The target is a CDGSH iron-sulfur domain-containing protein from Mucilaginibacter.

Target sequence: MEKTKLTINNNGSVKVEGDFEIVDAQGNVYGLQGRTVLSICRCGLSANKPFCDGSHKGHFEHDAIAFDLPPKKV

Starting antibody Fv, numbered sequentially along each chain: VH: QVHLQQSGAELMKPGASVKISCKATGYIFIDDSIEWVKQRPGHGLEWLGEILIDFGLTHYNEKFKGKATFTTDTSSNTAYMQLSSLTSEDSAVYYCSRSSNETIMQYWGQGTSVTVSS VL: DIVMTQATPSIPVTPGESVSISCRSNKSLLDPKGLIPLYWFLQRPGQSPRLLIFRASKRASGVPDRFSGSGSGTAFTLRISRVEAADVGIYFCLQNIEHPYTFGAGTKLELK

Structure prediction before any mutation:
Amino acid sequence: MEKTKLTINNNGSVKVEGDFEIVDAQGNVYGLQGRTVLSICRCGLSANKPFCDGSHKGHFEHDAIAFDLPPKKV
Amino acid sequence: QVHLQQSGAELMKPGASVKISCKATGYIFIDDSIEWVKQRPGHGLEWLGEILIDFGLTHYNEKFKGKATFTTDTSSNTAYMQLSSLTSEDSAVYYCSRSSNETIMQYWGQGTSVTVSS
Amino acid sequence: DIVMTQATPSIPVTPGESVSISCRSNKSLLDPKGLIPLYWFLQRPGQSPRLLIFRASKRASGVPDRFSGSGSGTAFTLRISRVEAADVGIYFCLQNIEHPYTFGAGTKLELK
């Protein structure tokens, strides 16, 4: 079984692919209408938060280059 | 490299509907959108709206809401725009254009001429 | 809707000359992130529009460096150094600060 994959797109959204749920802070489930691939907003401008609506285009710059988080501390 | 190929010219009668296709070749990113643009002879460009290709989410210019309807067929990498209840004011060249995270409207189709007879 | 004004409908030029094309908006195009979503296109006779400049000052891929964009707020300029015959056509500005996206009416560049 393949892991759910999150891709951080340059200047754009988080692409989510796989078998997943999205819940609000109270644990209520967002209706995905059968989607196994979708986009999460990173720009803060979407009128359909948390989902991407294309508002980032021309309004958001980020070159996403993967790195290691620092070791966990106590 | 993205290439957009639009369907051919249309001669239409008033009151009819027409559907214009825009077939993309090249790599497609999840955030990509198709913009639809109208150009009437002698004057400017008007943005009709957009469709986000993978999600089918649409944004219409309110001026054209109800006139234009956008759809996609992801299996064929083709976007469509339907114009309904045609009048002489709908006679124009219609472009599709592709926007990505790098920039908007970087790739343009060749245009589709729609002529509505009187 | 944001109105984009290109006050000059036509500019005659001599090949080798430098030219500036102006575009004004009736509202600031500075977005909340500090970016300026202002774009320039060229439509040569009988052709589709071609993107020249995005985000006010960045050249699109394959656009010669004799094209440059500048400006902020509500006033923007496309500068073309050493104009060539291939540069003739109509130049449009476009804003995408908000929907609907709107174009200027265009400025035609023509050789004398």
């Amino acid at each position: 079984m393949e892991k759910t994959k999150l891709t951080i797109n340059n200047n754009g959204s988080v692409k989510v692919e796989g078998d997943f749920e999205i819940v609000d802070a109270q644990g209520n489930v967002y209706g995905l209408q059968g989607r196994t691939v979708l986009s999460i907003c990173r720009c803060g401008l979407s009128a359909n938060k948390p989902f991407c609506d294309g508002s980032h285009k021309g309004h958001f710059e980020h070159d996403a280059i993967a790195f290691d988080l620092p070791p966990k501390k106590v | 490299q993205v290439h957009l190929q639009q369907s051919g010219a249309e001669l239409m009668k008033p009151g009819a509907s027409v559907k214009i296709s825009c077939k993309a070749t090249g790599y497609i990113f999840i955030d990509d959108s198709i913009e639809w643009v109208k150009q009437r002879p002698g004057h400017g460009l008007e943005w009709l709206g957009e469709i986000l290709i993978d999600f089918g989410l649409t944004h219409y210019n309110e001026k054209f809401k109800g006139k234009a309807t956008f759809t996609t067929d992801t299996s064929s990498n083709t976007a469509y725009m339907q114009l309904s209840s045609l009048t002489s004011e709908d006679s124009a060249v219609y472009y599709c254009s592709r926007s990505s995270n790098e920039t908007i409207m970087q790739y343009w189709g060749q245009g589709t001429s729609v002529t509505v007879s009187s | 809707d944001i109105v984009m004004t290109q006050a000059t409908p036509s500019i005659p030029v001599t090949p080798g000359e430098s030219v500036s094309i102006s575009c004004r908006s009736n509202k600031s195009l500075l977005d909340p992130k500090g970016l300026i979503p202002l774009y320039w296109f060229l439509q040569r006779p009988g052709q589709s529009p071609r993107l020249l400049i995005f985000r006010a000052s960045k050249r699109a891929s394959g656009v010669p460096d004799r094209f440059s964009g500048s400006g902020s707020g509500t006033a923007f300029t496309l500068r073309i150094s050493r104009v060539e015959a291939a540069d003739v056509g109509i130049y449009f500005c476009l804003q995408n600060i908000e929907h609907p996206y709107t174009f200027g009416a265009g400025t035609k560049l023509e050789l004398k």

All structures and binding effects described here were predicted by computation, not measured in a laboratory.

The first candidate changed heavy Leu52 to Thr, heavy Phe55 to Tyr and light Leu35 to Asp. The old residues lay against target Asp53, Leu38 and the His59–Glu61 stretch, respectively. It scored below the starting baseline. No reliable complex was modelled, though making these hydrophobic positions more polar may have been costly.

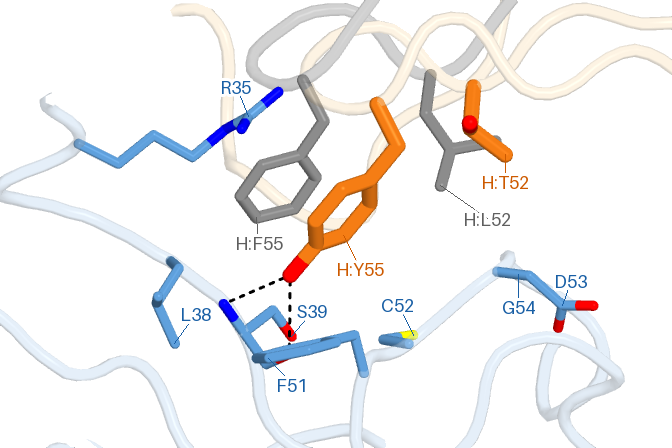
Heavy Leu52 to Thr and Phe55 to Tyr near target Leu38 and Asp53, with old side chains gray, new ones orange and target residues blue. These views use one predicted model apiece and draw its polar contacts as dashes; the description keeps to bonds found in a majority of the models.

Next, heavy Ser33, which grazed target Lys57, became Asp. So did heavy Asn101, which touched target Asn11 and hydrogen-bonded to His56 and the Asn10 backbone. The pair was predicted to be deleterious, and the pose was too uncertain to show why.

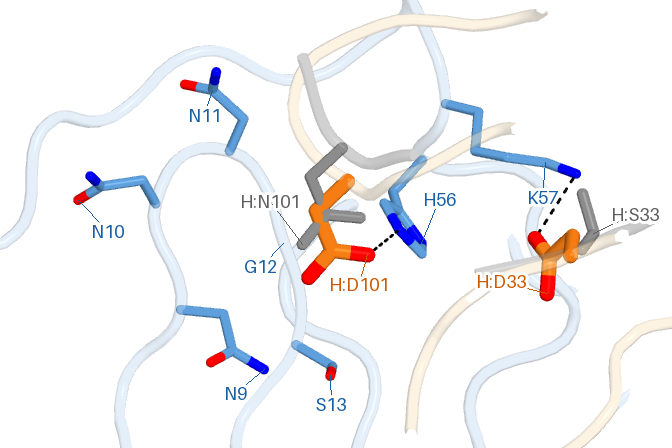
Heavy Ser33 to Asp and Asn101 to Asp near target Asn10, Asn11, His56 and Lys57.

Heavy Asn101 to Asp returned alongside heavy Asp54 to Leu and Phe55 to Glu. Asp54 had no stable target contact, while Phe55 rested on target Leu38. This candidate scored above the baseline and replaced it. Leu54 covered target Val37, Leu38 and Ser39, Glu55 hydrogen-bonded to Ser39, and Asp101 kept the His56 bond while reaching Gly12. Heavy Ile30 lost its packing, but heavy Asp31 gained a salt bridge to target Lys15. The new arrangement plausibly matched greasy and polar partners better, though no substitution was isolated.

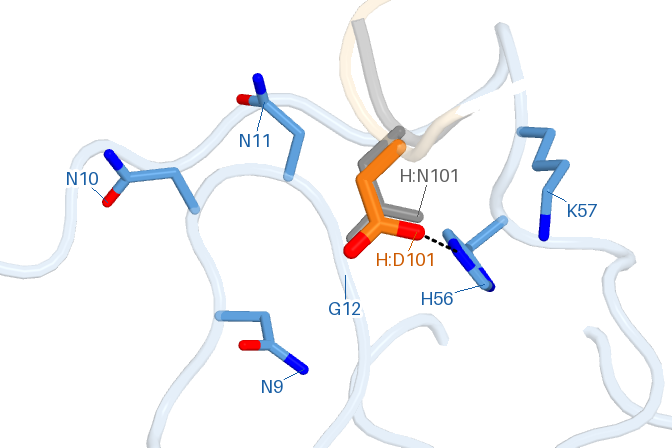
Heavy Asn101 to Asp near target Asn11, Gly12 and His56.

Light Leu35 to Ile was then paired with light Asn96 to Gly. Leu35 spanned target His59, Phe60 and Glu61, and Asn96 hydrogen-bonded to His59 and the Lys57 backbone. The prediction was deleterious. Ile35 reached only His59, and Gly96 kept only its backbone bond to that residue. Branching nearer the backbone may have made isoleucine a poorer fit along this loop.

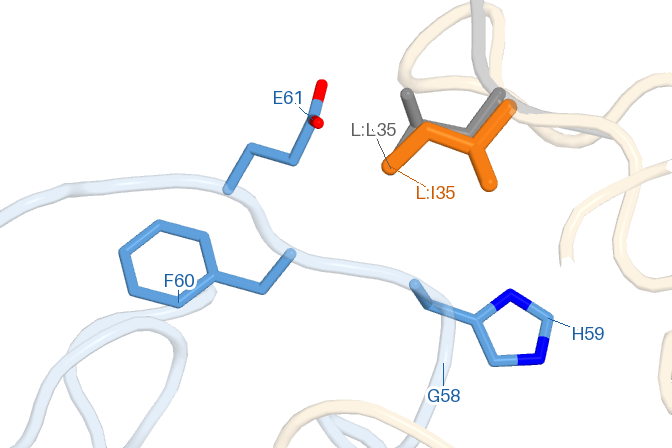
Light Leu35 to Ile near target His59, Phe60 and Glu61.

Another candidate changed heavy Asp31 to Ser, at the salt bridge with target Lys15, and light Ile97 to Phe, at the edge of target His59. It scored far below the baseline and gave no dependable pose. Losing the charge opposite Lys15 was a plausible cause, but the added aromatic bulk could also have mattered.

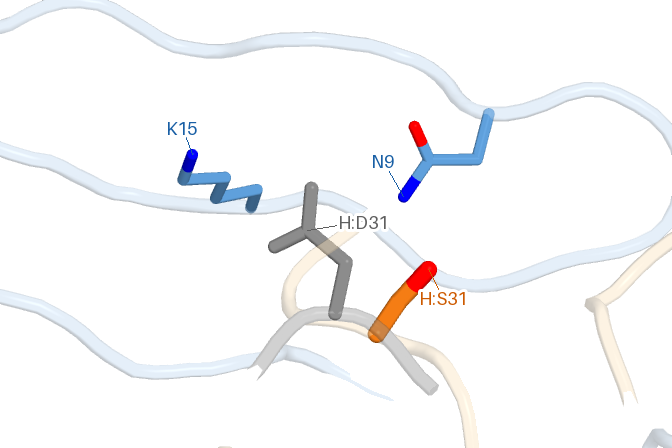
Heavy Asp31 to Ser near target Asn9 and Lys15.

Heavy Ser100 to Asp, heavy Asp101 to Thr and light Ile97 to Tyr came together. Ser100 skimmed target Lys57, Asp101 engaged Asn11, Gly12 and His56, and Ile97 brushed His59. The set was predicted to be strongly deleterious. Thr101 bonded to the target Asn10 backbone but no longer to His56, and light Asp31 and Lys33 lost packing. These losses apparently outweighed new salt bridges from heavy Glu35 and Glu50 to target Lys57.

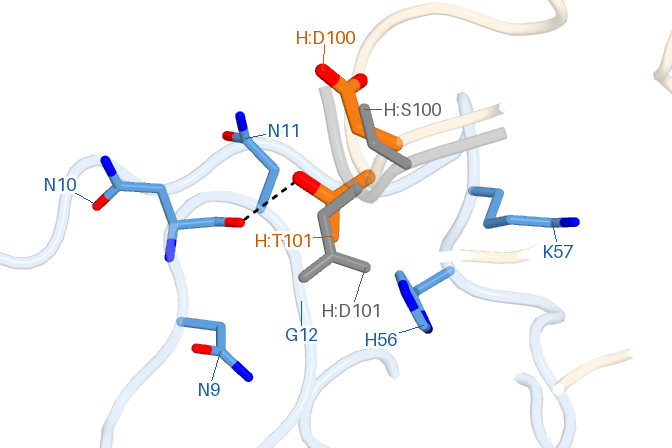
Heavy Ser100 to Asp and Asp101 to Thr near target Asn10, Asn11 and His56.

Heavy Leu54, lying across target Val37 to Ser39, was changed to Tyr, while light Ile97 beside target His59 became Glu. The result fell below the baseline. Tyr54 touched target Lys15, Val37 and Leu38 but left Ser39, and Glu97 stayed peripheral. The ring may have suited this strand surface less well than leucine, although the contacts did not settle it.

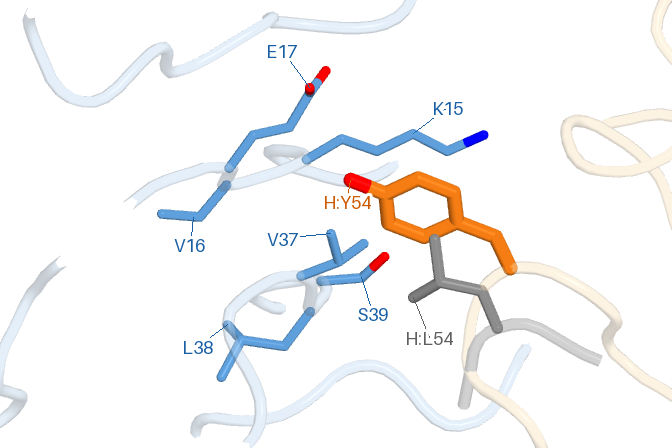
Heavy Leu54 to Tyr near target Lys15, Val37, Leu38 and Ser39.

The next substitutions were heavy Gly56 to Glu and light Lys33 to Tyr. Gly56 had no lasting contact, whereas Lys33 bonded to the target Cys43 backbone and lay along Cys43, Leu45 and Phe60. Predicted to be beneficial, the pair entered the baseline. Glu56 formed a salt bridge with target Arg35, and Tyr33 retained the backbone bond and the Leu45 contact. The new charge pair, an aromatic ring in hydrophobic surroundings, or both could have helped.

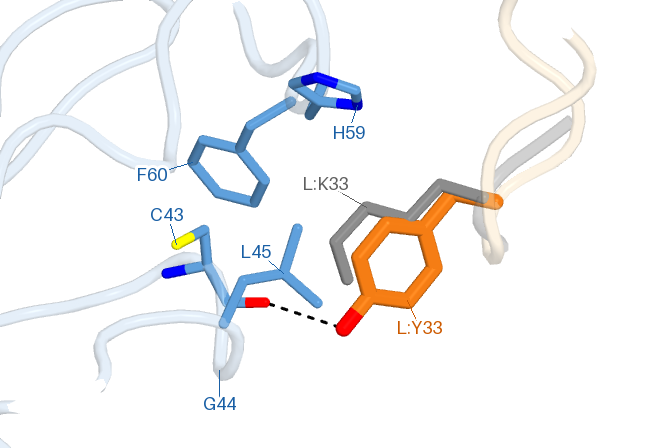
Light Lys33 to Tyr near target Cys43, Leu45 and Phe60.

Heavy Ser100 to Asp was tried again, now with light Ile97 to Met. The old residues only skirted target Lys57 and His59, respectively. This candidate scored above the baseline, and both substitutions were carried forward. Neither new side chain made closer contact, so any benefit was probably indirect. Heavy Glu50 paired with target Lys57, heavy Asp101 made a backbone-to-backbone bond with Gly58, and light Tyr33 reached Phe60. The first two had also appeared in a lower-scoring candidate, so they were not a full explanation.

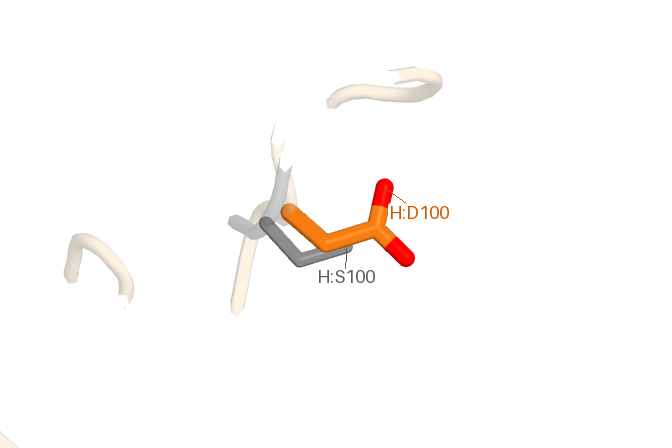
Heavy Ser100 to Asp, with no target residue near enough to be drawn.

Heavy Leu52, by then loosely touching target Asp53, Gly54 and Lys57, became Tyr. Light Asp31, which lay against target His59 and hydrogen-bonded to it, became Gln. A strongly deleterious prediction followed, without a trustworthy pose. Crowding at heavy 52 or a disrupted His59 bond could have been responsible.

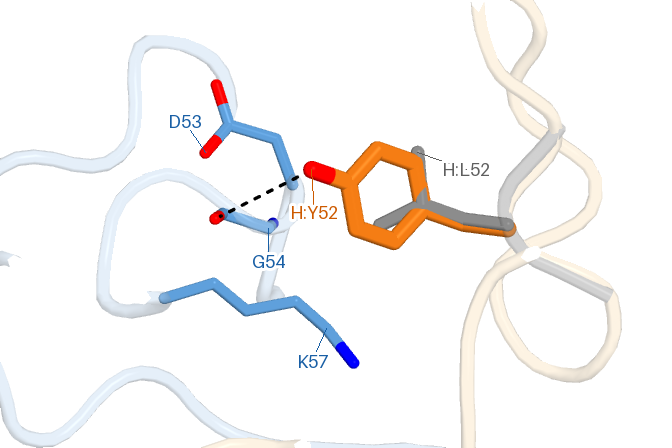
Heavy Leu52 to Tyr near target Asp53, Gly54 and Lys57.

Light Pro32 to Phe, next to target Leu45, accompanied light Asn96 to Ser, at the bonds to target Lys57 and His59. The combination was predicted to be neutral, and the baseline stood. Phe32 still met Leu45, while Ser96 kept only the backbone bond to His59. The Lys57 bond thus seemed dispensable, unless other changes, such as light Leu35 reaching target Phe60, compensated.

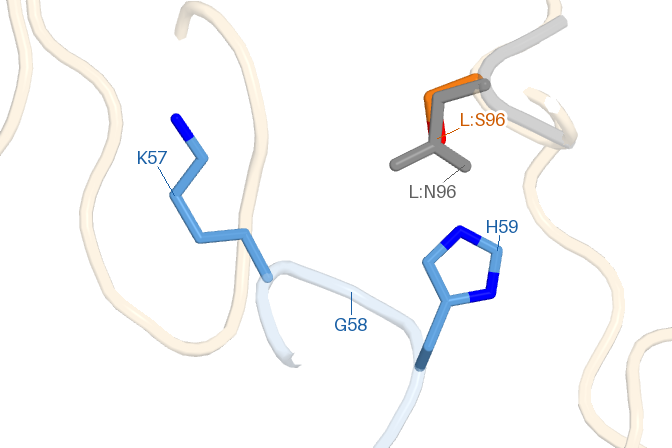
Light Asn96 to Ser near target Lys57, Gly58 and His59.

Light Asn96 was then changed to His, together with heavy Ile30 to Phe and heavy Asp31 to Glu. Ile30 had grazed target Lys15, with which Asp31 formed its salt bridge. The candidate scored far below the baseline. The Lys15 bridge survived and His96 bonded to His59, but target Lys57 lost its contacts with light 96, heavy Glu50 and heavy Ser99, pairing with heavy Asp101 instead. The larger side chains may have unsettled the fit around that lysine.

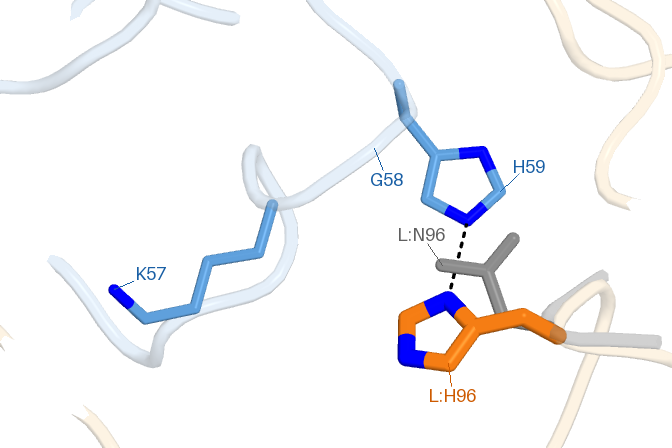
Light Asn96 to His near target Lys57, Gly58 and His59.

Heavy Glu35 to Arg and light Tyr101 to Ser altered two residues on the fringe of target Lys57. They were predicted to be strongly deleterious. Neither replacement held a target contact, and Lys57 again shifted to heavy Asp101, leaving heavy Glu50, Ser99 and Ile104. A positive charge near the lysine, or the loss of an aromatic wall, likely disrupted its pocket.

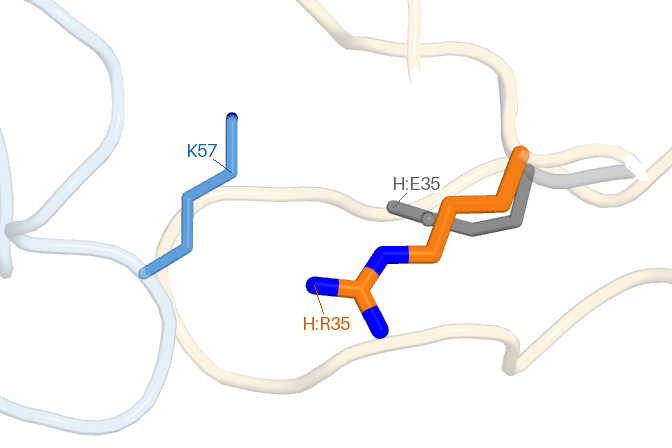
Heavy Glu35 to Arg near target Lys57.

Heavy Glu55 to Gln, at the contact with target Ser39 and Cys52, was combined with light Arg55 to Asn, at a salt bridge to target Glu61. This scored level with the baseline and was not adopted. Gln55 preserved the Ser39 bond, suggesting that charge was unnecessary there. Asn55 hardly reached Glu61 and heavy Glu102 sat near that like charge, at little apparent net cost.

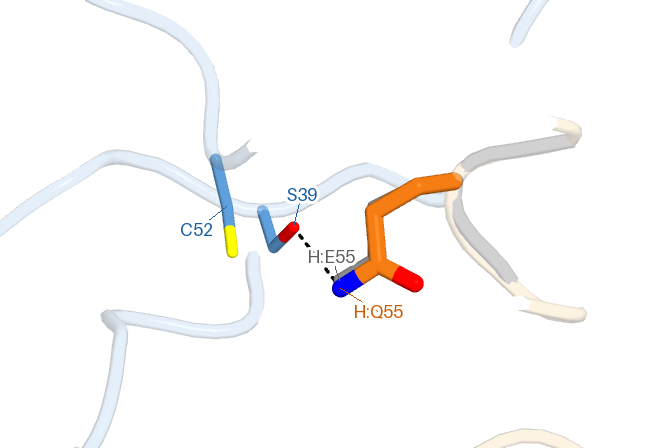
Heavy Glu55 to Gln near target Ser39 and Cys52.

Heavy Asp100, marginal to target Lys57, became Tyr, and heavy Asp101, which engaged target Asn11, Gly12, His56 and Gly58, became Glu. The pair scored below the baseline. Tyr100 found no steady partner, and Glu101 merely brushed target Asn10 and Asn11, although heavy Glu102 gained a bond to Asn11. The longer acid probably fitted poorly, but the neighboring tyrosine could also have displaced the loop.

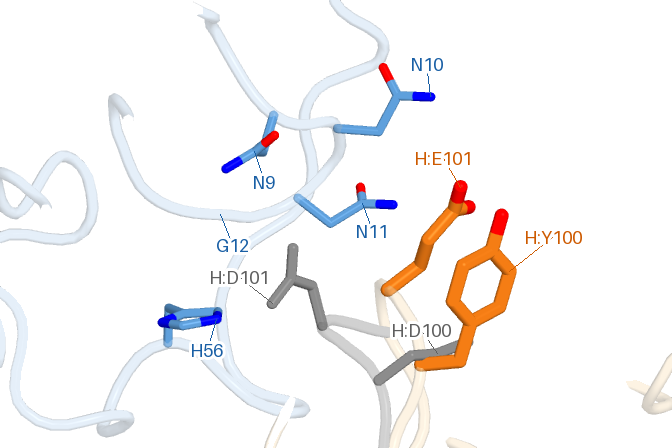
Heavy Asp100 to Tyr and Asp101 to Glu near target Asn10, Asn11 and His56.

Light Tyr39 to Phe was tested with light Arg55 to Pro. Tyr39 had lightly touched target Gly58, and Arg55 had paired with Glu61. The outcome was predicted to be deleterious. Phe39 lost contact, and Pro55 only skimmed Gly58 and Glu61. Since the Asn55 candidate had tolerated losing the salt bridge, proline's backbone restriction or the missing tyrosine hydroxyl seemed a likelier cause.

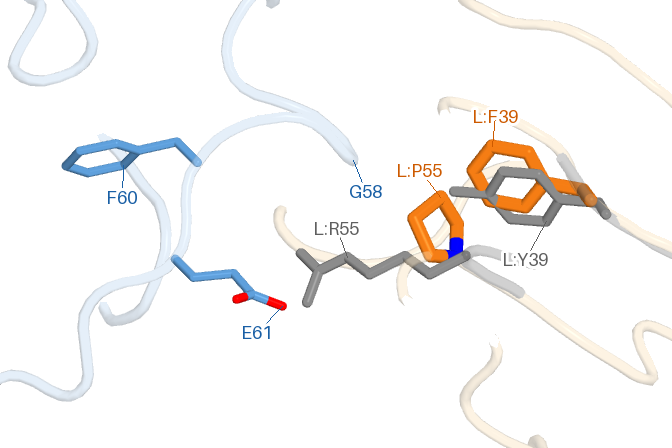
Light Tyr39 to Phe and Arg55 to Pro near target Gly58, Phe60 and Glu61.

The best design carried heavy Leu54, Glu55, Glu56, Asp100 and Asp101, with light Tyr33 and Met97. It scored far above the start, and its modelled interface was moderately confident.

Final sequence: VH: QVHLQQSGAELMKPGASVKISCKATGYIFIDDSIEWVKQRPGHGLEWLGEILILEELTHYNEKFKGKATFTTDTSSNTAYMQLSSLTSEDSAVYYCSRSDDETIMQYWGQGTSVTVSS VL: DIVMTQATPSIPVTPGESVSISCRSNKSLLDPYGLIPLYWFLQRPGQSPRLLIFRASKRASGVPDRFSGSGSGTAFTLRISRVEAADVGIYFCLQNMEHPYTFGAGTKLELK

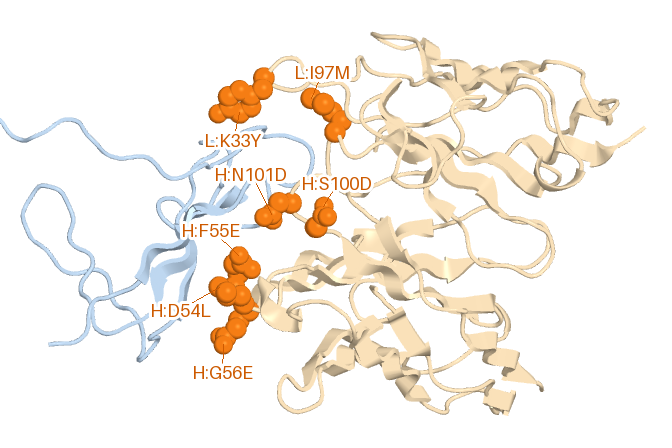
The final complex, with the target pale blue, the binder pale orange and side chains that differ from the start as orange spheres.

The predictions favored a binder that enclosed the target's His56–Glu61 loop. Short acids at heavy 101 and light 31 bonded to target His56 and His59, while heavy Glu50, Ser99 and Ile104 held Lys57. Heavy Asp31 and Glu56 met target Lys15 and Arg35, and light Arg55 and Lys58 met Glu61, though the arginine appeared replaceable. The favored packing placed leucine at heavy 54 over target Val37 and Leu38, tyrosine at light 33 against Leu45 and Phe60, and leucine at light 35 along His59. Heavy 55 suited either Glu or Gln as a partner for target Ser39.

The predictions argued against positive charge or lost aromatic support near target Lys57, replacing heavy Asp31, Leu52 or Asp101, aromatic rings at light 96 or 97, and proline at light 55. Every substitution came in a combination, so these preferences remained inferences about individual positions.